Interviewer: The target is succinylglutamate desuccinylase from Paenibacillus: MLIINSITACEQPFSRNSYFGELGTEPPYTLIEGSVPVLLSAPHAINQYREGAIKPADMFTGALLLCVQKLTRCHAIYSSSFSLEDPNYILGGEYKAALAGLIQAHSIPYVIDIHGAAESRDFDVDLGTLHGASIQQQEVNRIVQLFHTNGIRMVEQNHTFAASHPGTITSFCSRELQVQSIQMEINRRYRNPEAPMLLQSTVDSLVQIVNLLGGV

The starting binder is a 68-residue minibinder: DDDDDDEEKEAFRAFLVAIIEFLFHQLSNVDPDSPIADILKRLLFVFLLMLIAANDNDSDRDDDDDDD

A model of the two together, with the target as the first chain:
Amino acid sequence: MLIINSITACEQPFSRNSYFGELGTEPPYTLIEGSVPVLLSAPHAINQYREGAIKPADMFTGALLLCVQKLTRCHAIYSSSFSLEDPNYILGGEYKAALAGLIQAHSIPYVIDIHGAAESRDFDVDLGTLHGASIQQQEVNRIVQLFHTNGIRMVEQNHTFAASHPGTITSFCSRELQVQSIQMEINRRYRNPEAPMLLQSTVDSLVQIVNLLGGV
Amino acid sequence: DDDDDDEEKEAFRAFLVAIIEFLFHQLSNVDPDSPIADILKRLLFVFLLMLIAANDNDSDRDDDDDDD
């Protein structure tokens, strides 16, 4: 119950202006400095502009990031103001520059890039690891086990979303920053406030994963 | 008439894209705290809504399917 009320309130900054967020305000991102050496990223928390089209937001990925950050005190970055930049598509850009600065300032060794997948996808979570290149497999196995412990069972790796495109946050962190990174595509049913037990499973999993990677 | 509907829709989308990109360019050239910046943001919102309405790409808002 408390998580449901919190997650709905946490989504409001992203859902405002028809999911354009703080429309046209610079910078297009918001940073949260934490004390646990893990960075959460939610580049698609609001609508994105890609090749002349509006790409819809990954709903509740922003709310999940805010909720988990508050519970763990990790670092975070998220898209908060609509811009012509899609941070998970373009090479470079303001979001990636800010993300790199935060990683460097705090010597952050792990990045978790949070995304949403449609309910019709054949997985609960798809973990994008650049086919094993972006993060040690032993860490991935521990992450999978934590999802399973919380009842999230269909956890795939590089099934649909390997994060291999050079413009992804995961690719940028791994190839250019040499920081361990993982993209998490979370099925809509696990980000749905109308399914509070599934939503709680997602929050609990992410909290435990952040604590695991952060040495807490 | 039916043959030209797709061409007219694409022309209108291209027009909206041009206006949106122009508005973002103007925003980068003005004081962000100025009244003109507020007007530009309001215009931008209207044209973004029009682009959504004109866009016949029906992707789910929940799906990020361009990763690979």

How does it sit?

Designer: Every structure and outcome here is computed, not measured. On the binder's first helix, V17 meets target G52, E21 hydrogen-bonds to target Y49, and F24 covers target F82, S83 and L84. On the second, L44, F45, L48, L51 and I52 lie across a patch including target F20, L23 and I54. An acidic tail reaches target K55, R121 and their surroundings.

Interviewer: In the first trial, is this binder improved by I52Y?

Designer: It appears so in the prediction, and this becomes the template. Isoleucine touches target F20 and I54, whereas tyrosine keeps only I54. Binder V17 gains target Y49, while binder E21 loses its hydrogen bond there. The larger ring may suit this part of the patch, but the contacts don't clearly explain the gain.

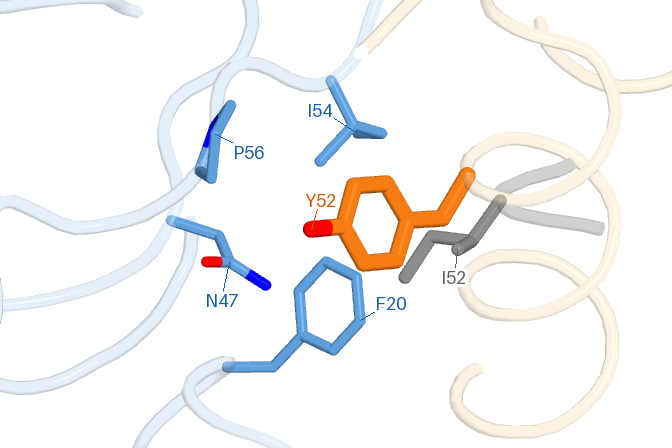
I52Y near target F20, I54 and P56, with the old side chain gray, the new one orange and target residues blue. Each close-up shows one of several predicted models, with close polar atoms joined by dashes; a bond that most other predictions lack is treated as absent in the text.

Interviewer: Should D68I count as a downgrade from the template?

Designer: No, it is predicted to be a lateral move. The terminal aspartate has no stable partner, while isoleucine reaches target Y89, H165 and T168. Extra contact at a flexible end may be worth little.

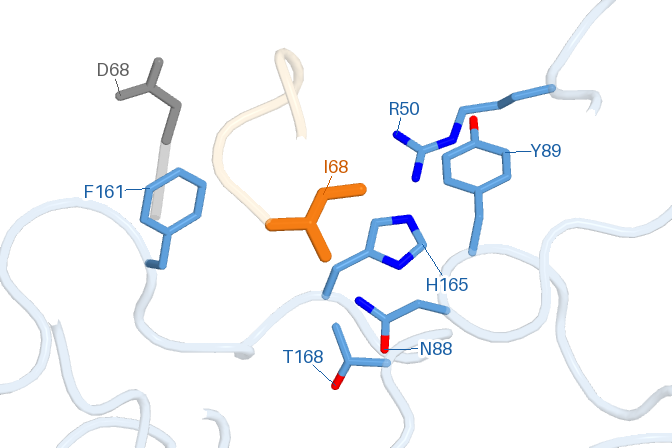
D68I with target Y89, H165 and T168.

Interviewer: Does E21Y/N55E/D63E/D67L improve binding, or is it a liability?

Designer: Neither; it is modelled as neutral. Binder Y21 adds target Y49 to its contact with L84, and binder E55 hydrogen-bonds to the backbone of target I54. In the tail, E63 leaves the like-charged target D58, and L67 gives up target A162. Gains and losses could be cancelling.

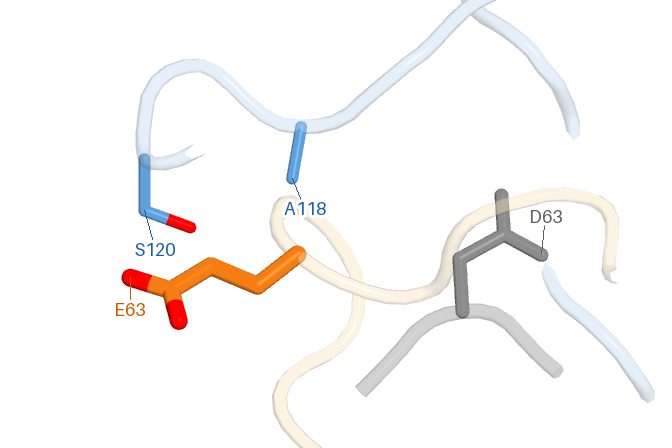
D63E near target A118 and S120.

Interviewer: Is S28K favourable or unfavourable?

Designer: Neither, by prediction. Serine has no steady partner, and lysine extends from the first helix to form a salt bridge with target E26. Exposed charge pairs compete with water, which may be why this adds nothing.

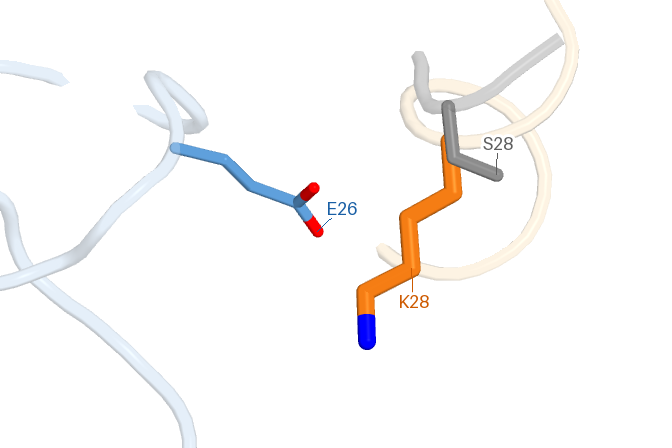
S28K beside target E26.

Interviewer: Is the binder improved by D63L?

Designer: It appears not; predicted binding is unchanged. Leucine removes a negative charge near target D58 and rests against target K55 and P56, but binder D62 loses its salt bridge to target R121.

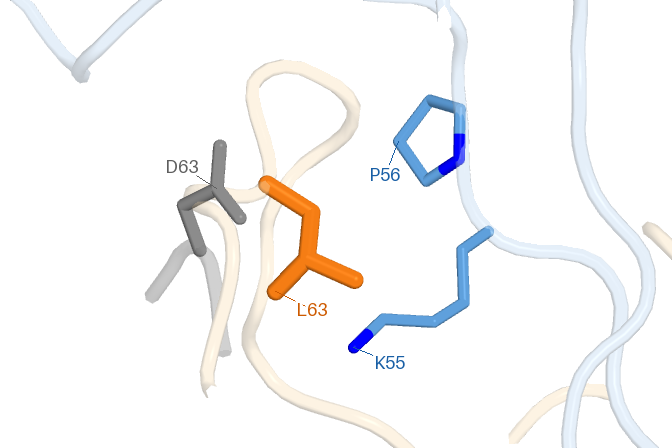
D63L with target K55 and P56.

Interviewer: Would F45S be a downgrade?

Designer: Yes, a predicted downgrade. From the second helix, phenylalanine spans target N17, S18, F20 and L23, while serine only grazes L23. A small polar side chain presumably leaves this partly hydrophobic surface uncovered.

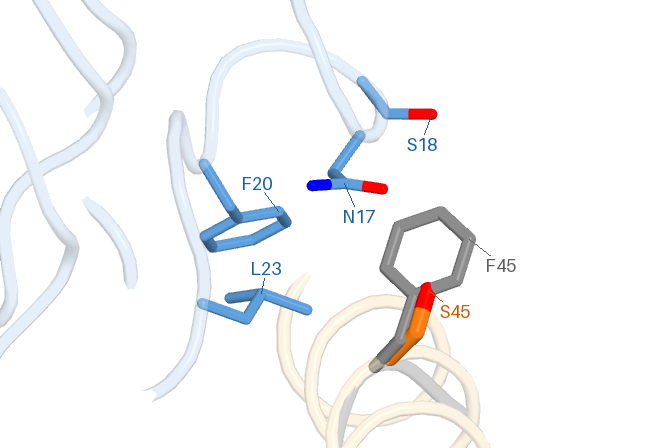
F45S with target N17, S18, F20 and L23.

Interviewer: Does D65E help binding or hurt it?

Designer: Neither, in the model. Both acids merely brush target F161, and the salt bridge to target R121 passes from binder D62 to D63. The tail seems to swap one arrangement for an equivalent one.

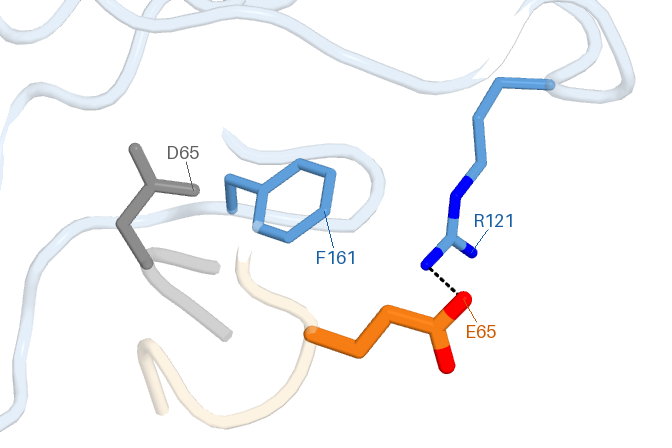
D65E near target R121 and F161.

Interviewer: Is F24L/L44F/N57L/D66L favourable or unfavourable?

Designer: The prediction looks neutral. Binder L24 keeps target L84 but loses F82, which the new binder F44 picks up along with target L23. One ring may be standing in for the other. Binder position 57 stays out of contact, and L66 finds target N88.

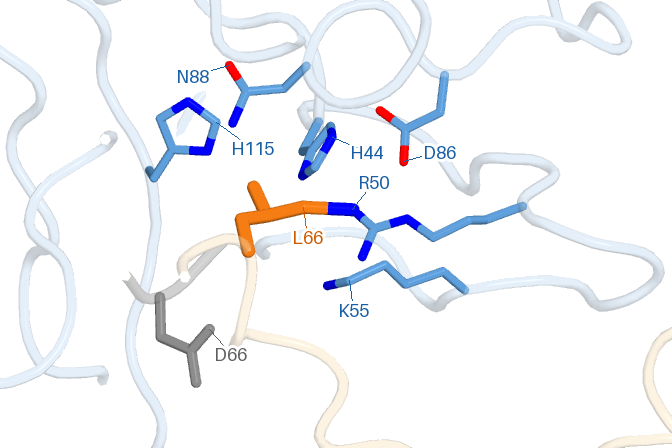
D66L with target R50, K55 and N88.

Interviewer: Is the binder improved by V17A/F45L/N55Q/D63L?

Designer: It appears so; predicted binding improves, and this becomes the template. The pose shifts. Binder A17 meets target G52 where valine met Y49, and binder E21 regains its hydrogen bond to target Y49. Binder L45 retains target N17 and L23, though not S18 or F20. Glutamine at 55, longer than asparagine, settles against target A53 and I54 and hydrogen-bonds to the latter's backbone. Binder L63 has no lasting contact.

The helices may simply seat better, but no single mutation can take credit, and D63L alone was neutral.

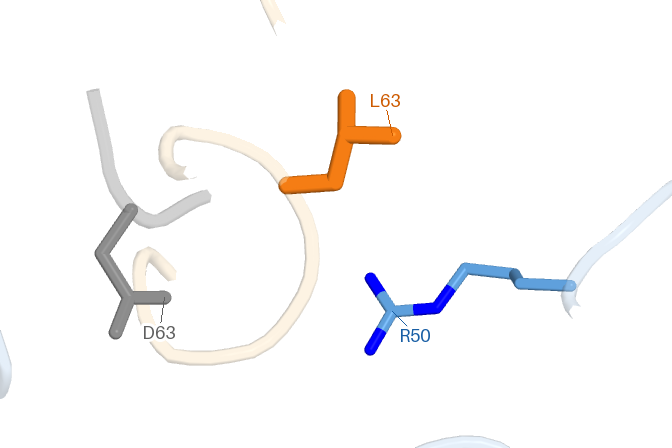
D63L with target R50.

Interviewer: On this template, is D65E a downgrade?

Designer: No, the computed result is level. Aspartate sits near the like-charged target E185, while glutamate lies against target F161. Easing that apparent repulsion brings no evident benefit.

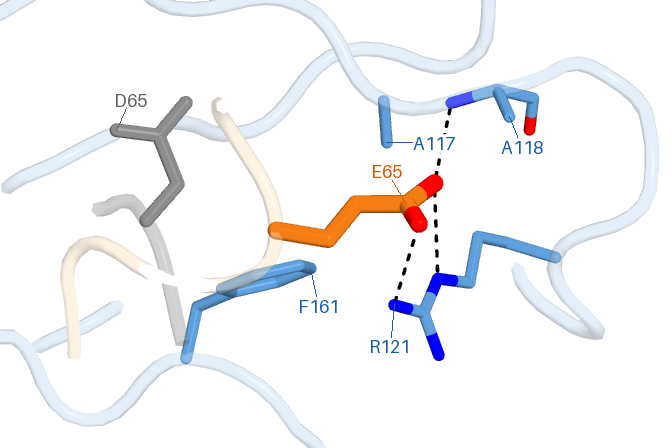
D65E with target A118, R121 and F161.

Interviewer: Is F24I/L27R/K41R/D64Q an improvement or a liability?

Designer: Neither is predicted. Binder R27 hydrogen-bonds to the backbone of target L23, G24 and F82, and binder R41 adds target G24. Against that, binder I24 loses target S83, and Q64, being uncharged, gives up the salt bridge to target K55.

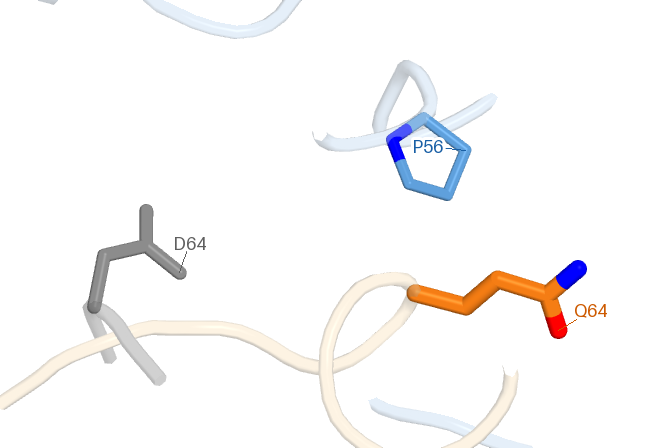
D64Q near target P56.

Interviewer: Is E21N/L45I/D64Y/D65K favourable or unfavourable?

Designer: Unfavourable, as modelled. The shorter binder N21 still hydrogen-bonds to target Y49 but no longer lies against it or L84, and binder A17 loses target G52. Binder I45 keeps leucine's partners. In the tail, Y64 touches target K55 without a salt bridge, and K65 makes only glancing contacts. I suspect the loosened first helix, though no mutation is isolated.

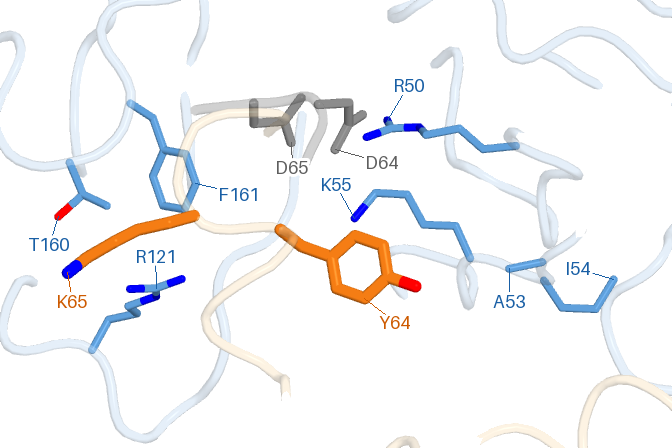
D64Y/D65K with target K55, R121 and F161.

Interviewer: Is the binder improved by F24Y/Q55T/D64K/D68I?

Designer: It appears not; predicted binding holds steady, although the pose shifts. Binder Y24 keeps all of phenylalanine's partners, and T55 preserves the hydrogen bond to the backbone of target I54. Binder K64 loses target K55, while I68 gains target R50, N88, H165 and T168. The salt bridge from position 64 seems dispensable, at least in this company.

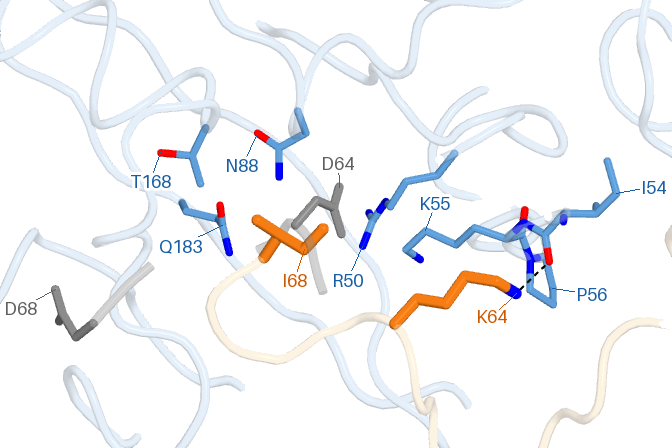
D68I/D64K with target R50, K55, N88 and T168.

Interviewer: Should A17I/E21V/L45V/R61Q count as a downgrade?

Designer: Yes, the prediction is a downgrade, with a shifted pose. Binder I17 still meets target G52, but V21 cannot hydrogen-bond to target Y49 and scarcely reaches L84. Binder V45 loses target L23, binder F24 loses target S83, and Q61 loses only a faint touch on target A118. Short side chains at 21 and 45 plausibly weaken the hold of both helices, though their shares can't be separated.

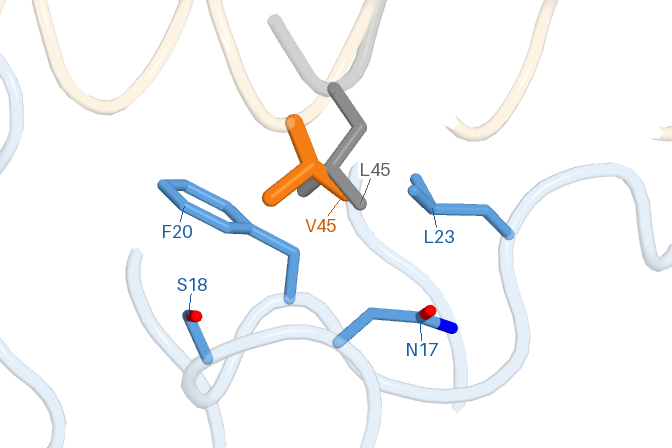
L45V with target N17, S18, F20 and L23.

Interviewer: Does D68I alone help this template, or hurt it?

Designer: Neither, by prediction. Aspartate skims target A162 and S164. Isoleucine nestles among target N88, Y89, H165 and T168, and its backbone hydrogen-bonds to target N88 and H115. Again, a better-connected terminus doesn't seem to matter.

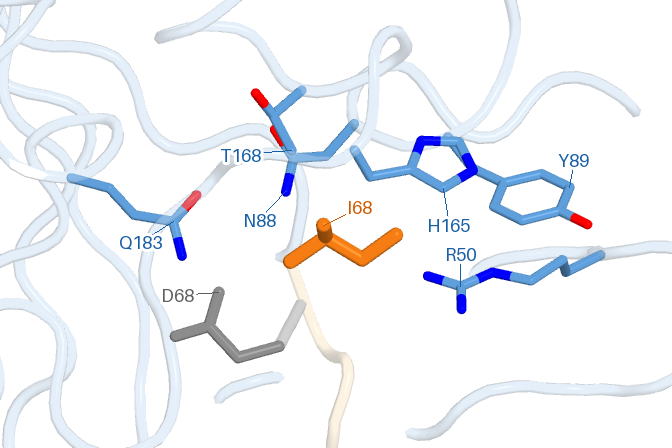
D68I with target N88, Y89, H165 and T168.

Interviewer: Is D67S favourable or unfavourable?

Designer: It looks neutral in the model. Both side chains only graze target F161, so the charge probably contributes little.

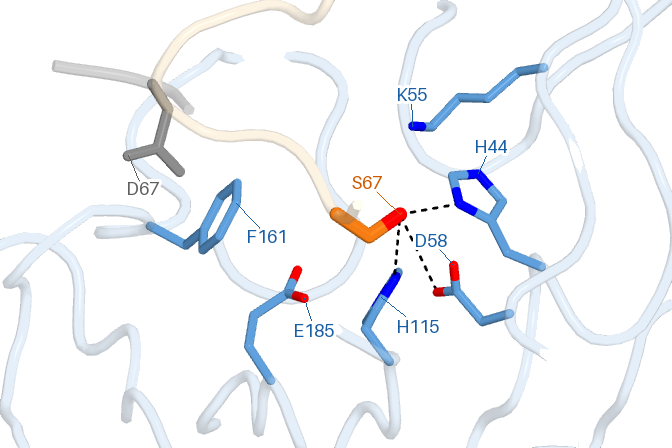
D67S near target K55, F161 and E185.

Interviewer: Is the binder improved by D3E?

Designer: It appears not; nothing changes in the prediction. This position, at the start of the first helix, makes no steady target contact with either acid.

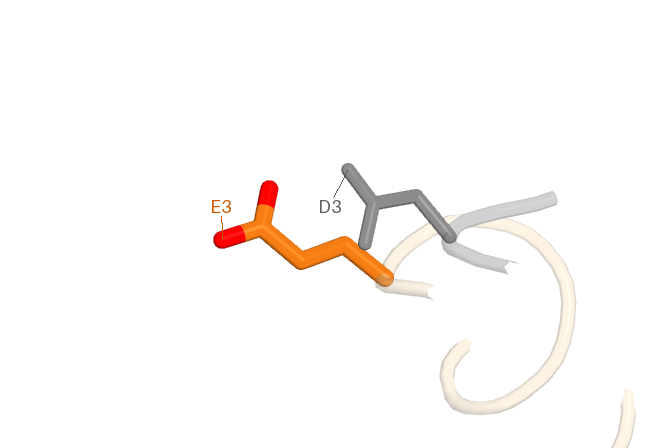
D3E, with no target residue close enough to draw.

Interviewer: Which design comes out best overall?

Designer: The one carrying I52Y and V17A/F45L/N55Q/D63L. It has a confidently modelled interface and is predicted to bind better than the start.

Its sequence is: DDDDDDEEKEAFRAFLAAIIEFLFHQLSNVDPDSPIADILKRLLLVFLLMLYAAQDNDSDRDLDDDDD

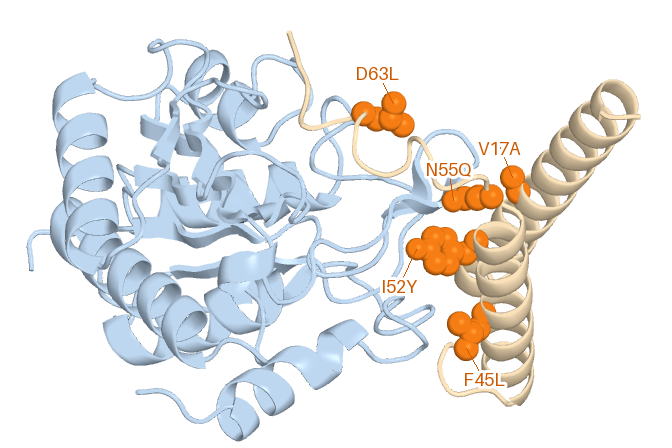
The final complex, with the target pale blue, the binder pale orange and side chains that differ from the start as orange spheres.

Interviewer: What does this target want from a binder?

Designer: The predictions favour two helices covering its hydrophobic surface. Binder position 45 wants a sizeable nonpolar side chain, such as leucine or phenylalanine, reaching target N17 and L23. Tyrosine is preferred to isoleucine at 52, beside target I54 and P56. Binder L48, over target F20 and F82, and L51, against target I54, complete the patch, though neither is varied here.

On the first helix, the best design has alanine at 17 facing target G52, glutamate at 21 reaching target Y49 and L84, and phenylalanine at 24, where other bulky side chains pass in combination. Its Q55 supplies a polar link to the backbone of target I54.

The predictions argue against serine at 45 and, less certainly, against shortening 21 while putting isoleucine or valine at 45. An extra salt bridge to target E26 and single mutations in the acidic tail bring no predicted gain, even when they add contacts.